Designing a small protein binder for ribonuclease VapC

The target was ribonuclease VapC from Brevundimonas.

Target sequence: MIVTDASALVAILLEEDEATVFAEVLADHNALLSPVGYWEACVRMRNIYGDEGVRRLDLLLQSSGVRMEPITASTTRLASEAERRFGKRTSARLNLGDCFAYALAHERSAPLLYKGDDFSETDVVSAL

Starting binder: QTHQELDLRLLELIRQAQLKKLARDARDAKANAGKTISREEAIEKLKSAKIQAPQVEEKFLRLKAEVES

A model of the two together, with the target as the first chain:
């Protein structure tokens, strides 16, 4: 079981260099997605491709078996603590979506799939 | 360049990733047969892996046929 961040999904949809490796990780594992990560990915894809970008995001999630995991009060408290420890006031500079991705990964004791090094200053385990 | 072409490339990427996993799982099941897990367990793992890919294969073939018509 892994958690995927919006950044990995967008990398696949934009056909970035990491797209093949990320698609293979999603095929190898049961993947969860925070609703805040879904929202962020929708915004990014709509900005580039309009509603067709959002439709293609949904195609990716359904075809890869990515499951959206509801936010609970517990998840929200963990995301608030992630913002305190790693948020934009810190060197790690996690945004809102990052904090919820971290919180879900921490809550489930699961590695996180993400693009780049935004989580490299956190204690989250990479799914790569 | 059309939305259909982007969909086709996405489905092909996902399909190839899932086929790669199926091939690896089949090799691992064959190597483990009669050693660490039962033959029945190895067969069940292969069946589960093959179930995960058919939906993407069907969508890919349908869309490929539409694009090539």
């Amino acid at each position: 079981m892994i958690v995927t961040d919006a950044s990995a999904l967008v990398a696949i949809l934009l056909e970035e260099d990491e797209a093949t490796v990320f698609a293979e990780v999603l095929a190898d594992h049961n993947a969860l997605l925070s609703p805040v990560g879904y929202w962020e990915a929708c915004v990014r894809m709509r900005n580039i491709y309009g509603d067709e970008g959002v439709r293609r995001l949904d195609l990716l999630l359904q075809s890869s078996g990515v499951r959206m995991e509801p936010i609970t009060a517990s998840t929200t408290r963990l995301a608030s603590e992630a913002e305190r420890r790693f948020g934009k006031r810190t060197s790690a500079r996690l945004n809102l979506g990052d904090c919820f991705a971290y919180a879900l990964a921490h809550e489930r004791s699961a590695p996180l799939l993400y693009k780049g090094d935004d989580f490299s200053e956190t204690d989250v385990v990479s799914a790569l | 360049q059309t939305h259909q072409e982007l969909d086709l490339r996405l489905l092909e990427l996902i399909r190839q990733a899932q086929l790669k996993k199926l091939a690896r799982d089949a090799r691992d099941a064959k190597a483990n047969a009669g050693k660490t897990i039962s033959r029945e367990e190895a067969i069940e793992k292969l069946k589960s892996a093959k179930i995960q890919a058919p939906q993407v294969e069907e969508k890919f073939l349908r869309l490929k046929a539409e694009v090539e018509s």

Every structure and every verdict on binding here was predicted by computer, and none was measured.

We began with H3K + I14E. The binder's His3 had rested against the target's Glu52 and hydrogen-bonded to Arg56 through the backbone, while its Ile14 lay on the target's Leu60 and Ser63. Predicted binding was greatly reduced, and no reliable complex emerged. Pressing a charged glutamate against leucine may have been costly, though Lys3 could share the blame.

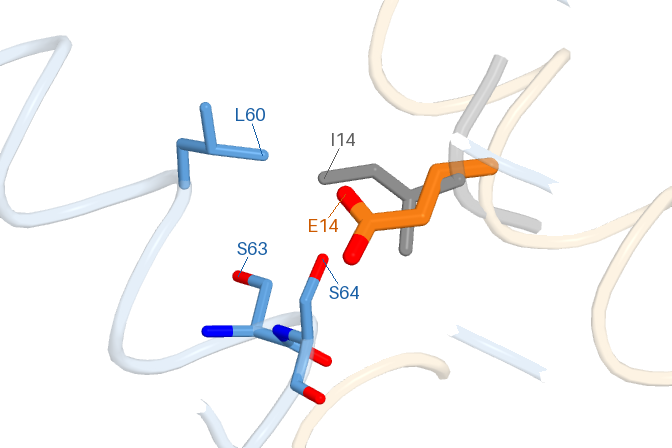
I14E overlaid on the earlier pose near target Leu60, Ser63 and Ser64, with the old side chain gray, the new one orange and target residues blue. Only one of the repeated predictions is pictured each time, with dashes for its possible hydrogen bonds; the text counts only contacts that most of the models share.

Step two changed the same positions with H3D + I14L. Predicted binding was essentially unchanged, so the starting design remained the baseline. Asp3 formed a salt bridge to the target's Arg56 but sat near the like-charged Glu52, effects that may have cancelled. Leu14 kept a hydrophobic contact with the target's Leu60.

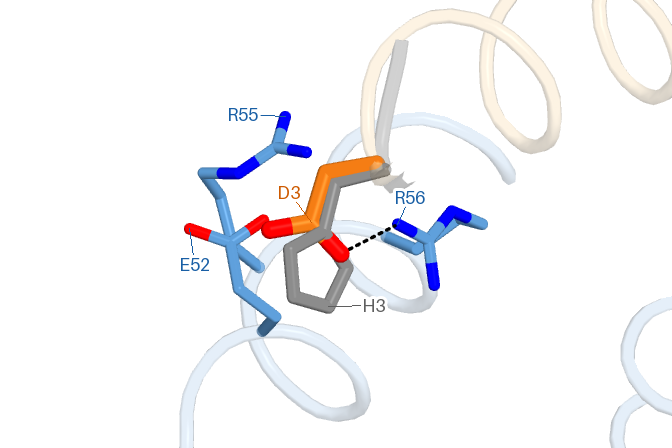
H3D beside target Glu52, Arg55 and Arg56.

Next came L10Q + K21Q. The binder's Leu10 had nestled among the target's Leu13, Arg56, Leu59 and Leu60, and its Lys21 against Ala27 and Asp28. By the model, this variant was far less likely to bind, and it had no dependable pose. A polar amide probably suited that leucine-rich patch poorly, although the lost lysine charge could also have mattered.

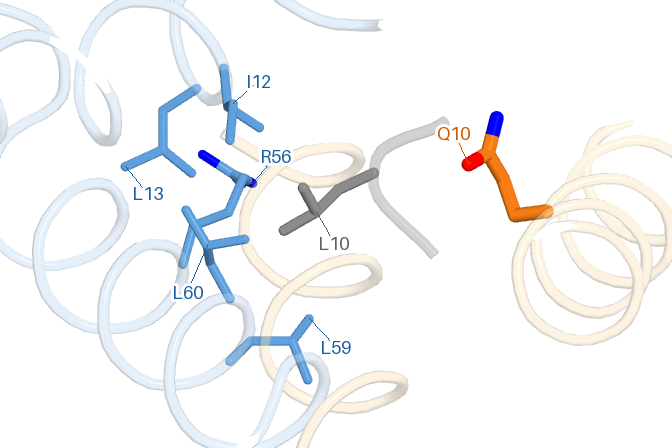
L10Q overlaid on the earlier pose among target Leu13, Arg56, Leu59 and Leu60.

Step four was L11V + L61K. The binder's Leu11 had touched the target's Leu59, while Leu61, in the binder's second helix, had no lasting target contact. The pair was predicted to boost binding greatly and became the baseline. Val11 still met Leu59, and Lys61 stayed off the interface. The binder's Ile14 now reached the target's Ser64, and its Lys59 engaged Ser63, which its Val56 no longer touched. The helices may have settled more favorably, but neither swap could be credited alone.

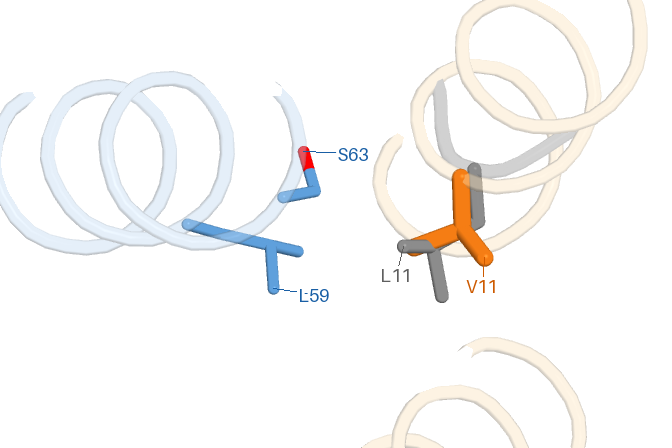
L11V beside target Leu59 and Ser63.

In L6I + K20L, the binder gave up a leucine lying against the target's Tyr49 and Arg56 and a lysine salt-bridged to Glu24. Predicted binding hardly moved, and the baseline stayed. Ile6 touched only Arg56, and Leu20 leaned on Glu24 without a charge pairing, suggesting that neither the tyrosine contact nor that bridge was essential.

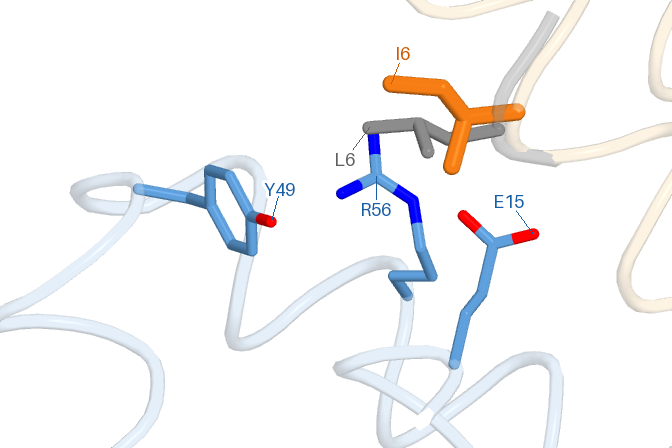
L6I near target Glu15, Tyr49 and Arg56.

Step six, L10Y + L63T, replaced the binder's Leu10 in the leucine patch and its Leu63, which lay on the target's Ser63. The variant was predicted to bind far worse, with no trustworthy placement. Tyrosine's bulk and hydroxyl may have fitted the patch badly, and threonine may have weakened the second helix.

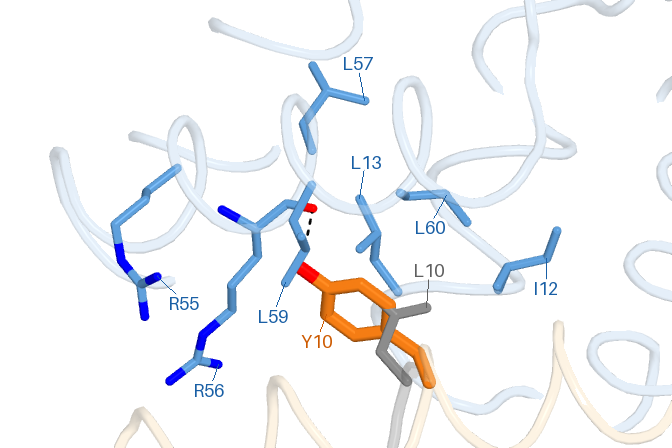
L10Y among target Leu13, Arg56, Leu59 and Leu60.

We then came to V11L + F60I, where the binder's Val11 had touched the target's Leu59 and its Phe60 had touched Ser63. Predicted binding fell sharply. Leu11 still reached Leu59, but Ile60 made no stable contact, and the binder's Ile14 and Lys59 lost their holds on the target's Ser64 and Ser63, respectively. The fit around those serines seemed to have loosened.

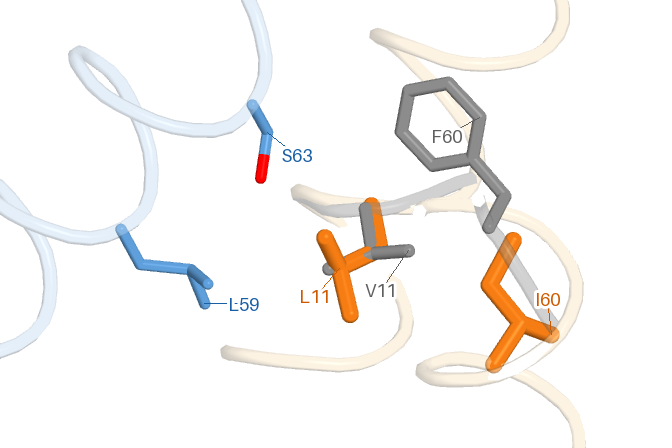
V11L + F60I near target Leu59 and Ser63.

Step eight was K59Q + V67I. The binder's Lys59 had lain against the target's Ser63 and hydrogen-bonded to its backbone, while Val67 only grazed the target's Leu59. These swaps were predicted to diminish binding severely. Gln59 merely brushed the target, Ile67 had no lasting contact, and the binder's Phe60 and Leu63 both left Ser63. Lysine's long reach may have helped hold the second helix in place.

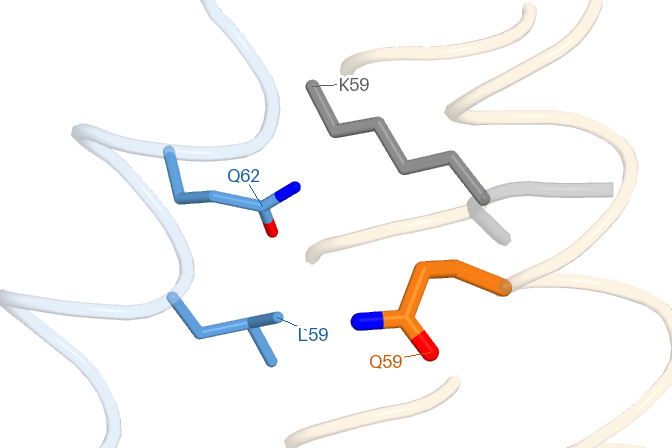
K59Q near target Leu59 and Gln62, with the old binder overlaid on the new pose.

With D7S + P54V, the binder exchanged an aspartate that had salt-bridged to the target's Arg55 and Arg56 and touched Leu59, along with a proline that had no regular target contact. This design was more likely to bind, by the model, and became the baseline. Ser7 only skimmed Arg56 and Leu59, and Val54 stayed off the interface, so the contacts did not explain the gain. Removing proline may have steadied the second helix, but the swaps were not tested separately.

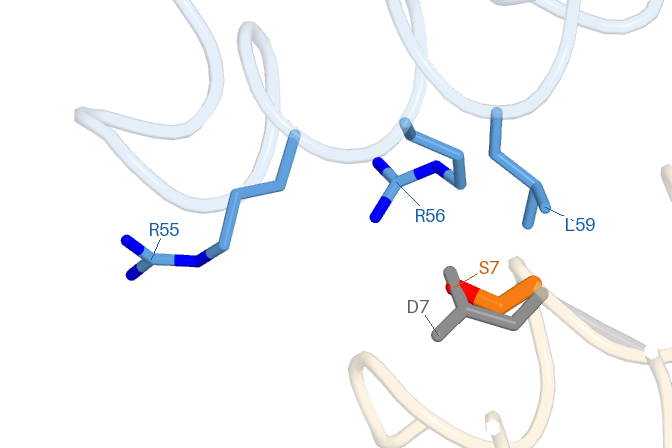
D7S beside target Arg55, Arg56 and Leu59.

Step ten brought R9N + L10F. The binder's Arg9 had paired with the target's Glu15, next to Leu10 in its hydrophobic patch. Predicted binding was greatly reduced. Asn9 scarcely reached Glu15, while Phe10 kept leucine's partners and added the target's Ile12. Extra contact did not mean a better fit: the ring may have been too large, or asparagine a poor helix residue.

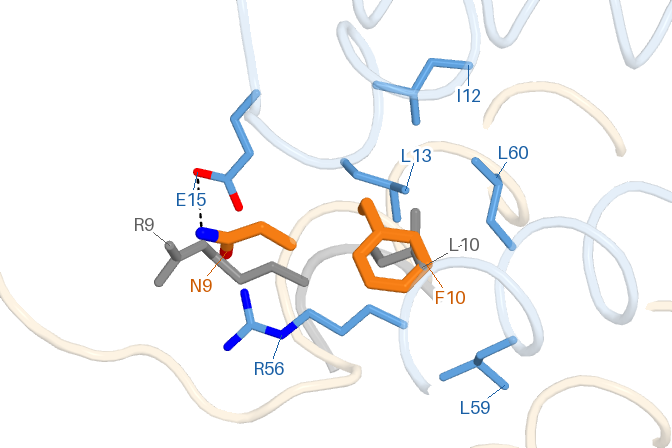
R9N + L10F near target Ile12, Leu13, Glu15, Arg56, Leu59 and Leu60.

Then came V11L + F60H, revisiting the binder residues that touched the target's Leu59 and Ser63. The variant was about as likely to bind as the baseline, by the model, and was not kept. Leu11 met Leu59, and His60 had no persistent contact. Since Leu11 was tolerated here, Ile60 became the likelier culprit in step seven, although the baseline had changed in between.

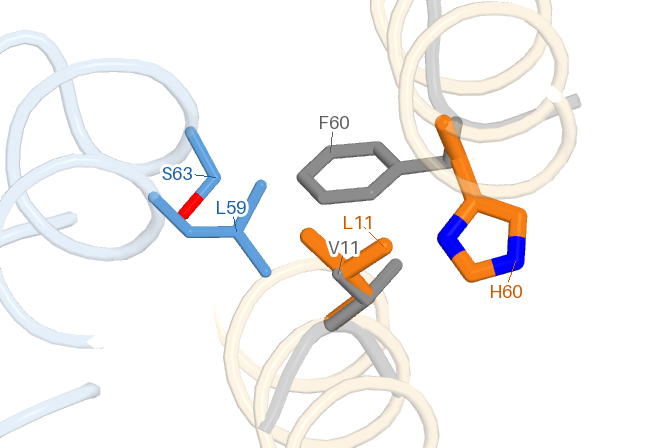
V11L + F60H near target Leu59 and Ser63.

Step twelve, L6M + R9M, replaced the binder's leucine on the target's Tyr49 and Arg56 and its arginine paired with Glu15. There was no real change in predicted binding, and the baseline held. Met6 preserved leucine's contacts, while Met9 hardly touched Glu15. That salt bridge therefore looked dispensable, at least with a helix-friendly replacement.

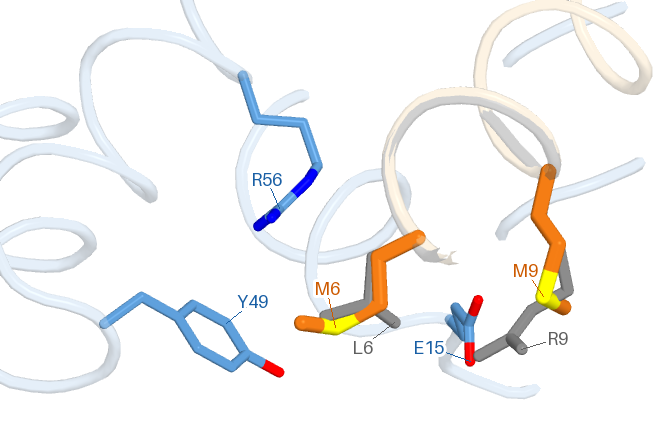
L6M + R9M near target Glu15, Tyr49 and Arg56.

F60L + L63G changed two binder residues resting on the target's Ser63. The result was predicted to bind much worse. Neither new residue kept a steady contact, and the binder's Lys59 lost its hydrogen bond to the Ser63 backbone. Glycine offered no side chain for packing and may also have destabilized the helix.

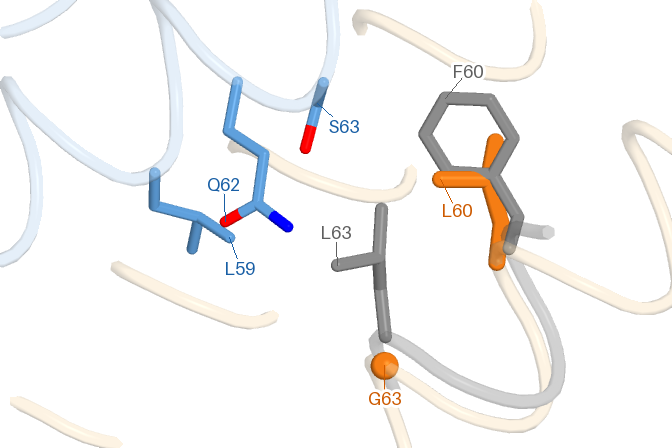
F60L + L63G near target Leu59, Gln62 and Ser63.

Step fourteen combined L10F + L63E, at the binder's leucines on the hydrophobic patch and on the target's Ser63. Predicted binding was reduced. Phe10 kept the same partners, and Glu63 touched the target's Leu59 and hydrogen-bonded to Ser63, but the binder's Phe60 lost that serine. Both Phe10 variants had now fallen short, hinting at a preference for leucine, though each carried another swap.

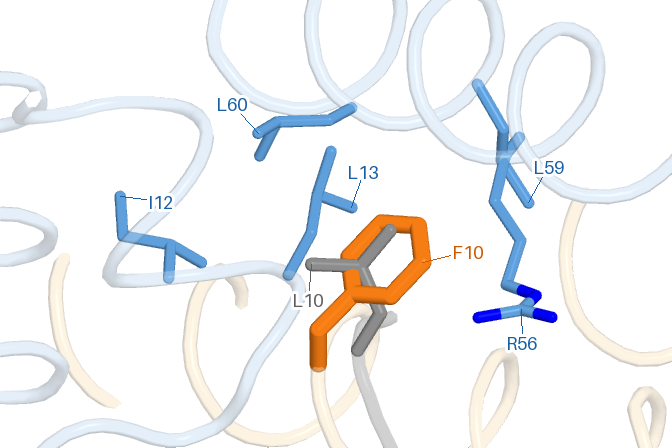
L10F among target Ile12, Leu13, Arg56, Leu59 and Leu60.

In R9N + L13F, the old binder residues were the arginine paired with the target's Glu15 and a leucine spanning Ala19, Thr20 and Ala23. This pair was predicted to diminish binding. Asn9 lost touch with the target, Phe13 additionally reached the target's Ile12, and the binder's Leu6 left Tyr49. The larger ring may have shifted the helix, but Asn9 had also appeared in an earlier setback.

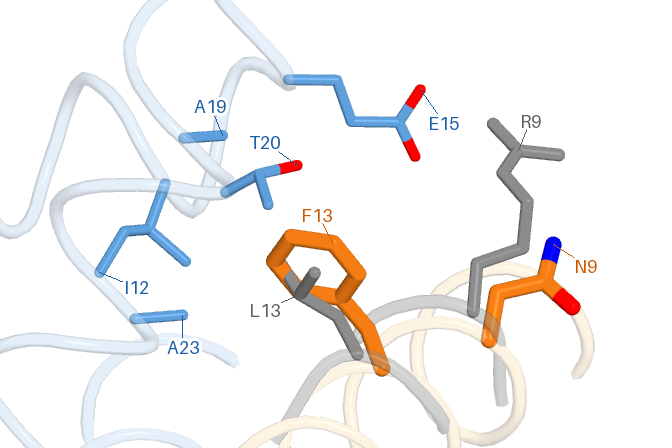
R9N + L13F near target Ile12, Glu15, Ala19, Thr20 and Ala23.

Step sixteen was R27K + F60H. The binder's Arg27 had no consistent target contact, and its Phe60 lay on the target's Ser63. Predicted binding stayed level, as did the baseline. Lys27 remained off the interface, and His60 this time hydrogen-bonded to Ser63. With histidine tolerated whether or not it touched the target, a flat ring may have mattered more than that contact.

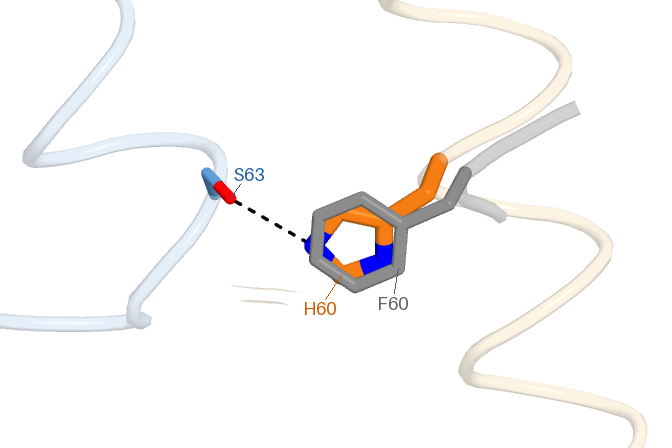
F60H beside target Ser63.

F60M + L63D again replaced the binder's phenylalanine and leucine on the target's Ser63. By the model, the variant was much less likely to bind. Met60 made no lasting contact, and although Asp63 hydrogen-bonded to Ser63, the binder's Lys59 lost its own bond there and Ile14 left the target's Ser64. A new polar link apparently could not replace the original packing.

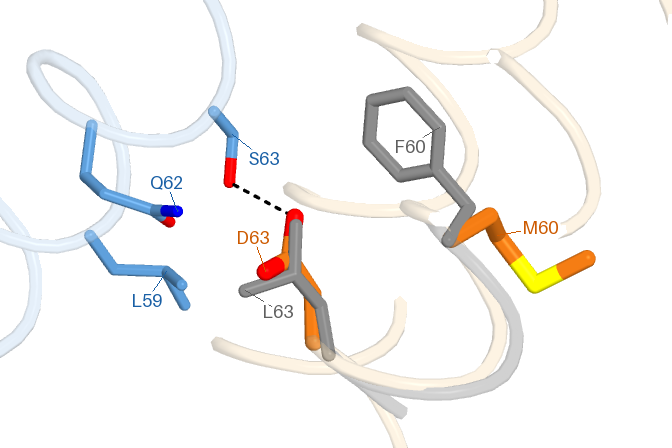
F60M + L63D near target Leu59, Gln62 and Ser63.

Step eighteen, L6W + K20W, replaced the binder's leucine on the target's Tyr49 and Arg56 and its lysine bridging to Glu24. The design was predicted to bind worse. Trp6 left Tyr49, lay against the target's Leu13, Met45 and Arg56, and hydrogen-bonded to the Leu13 backbone. Trp20 touched Glu24 without a salt bridge. Since both positions had accepted slimmer replacements, bulk was a plausible cause.

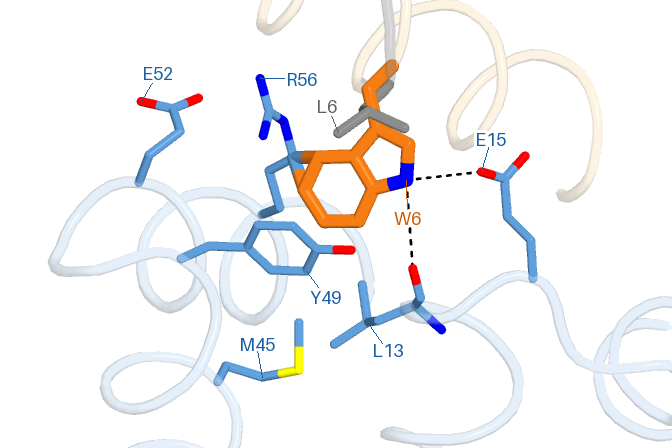
L6W among target Leu13, Met45, Tyr49 and Arg56.

The best design overall was the baseline from step nine, carrying D7S + L11V + P54V + L61K. It was predicted to bind far better than the starting binder, with a confidently modelled interface.

Final binder: QTHQELSLRLVELIRQAQLKKLARDARDAKANAGKTISREEAIEKLKSAKIQAVQVEEKFKRLKAEVES

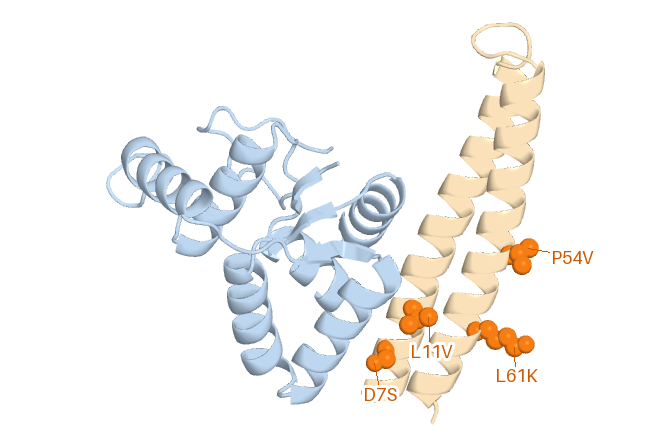
The final complex, with the target pale blue, the binder pale orange and side chains that differ from the start as orange spheres.

So what did this target want? The predictions favored moderately sized hydrophobic side chains along the binder's first helix: Leu10 in the target's patch of Leu13, Leu59 and Leu60, leucine at binder position 13 over Ala19 to Ala23, isoleucine or leucine at 14, valine or leucine at 11, and leucine, isoleucine or methionine at 6. Around the target's Ser63, they favored the binder's Lys59, phenylalanine or histidine at 60, and Leu63. The binder's Gln18 bond to that serine and its Arg24 bridge to the target's Asp28 were retained but never tested.

Salt bridges from binder positions 7, 9 and 20 appeared expendable, and both predicted gains included a swap away from the interface. The predictions argued against polar or aromatic residues at binder position 10, charge at 14, large rings at 6, 13 or 20, asparagine at 9, and glycine or polar residues at 63. Because swaps always came in pairs, each preference remained an inference.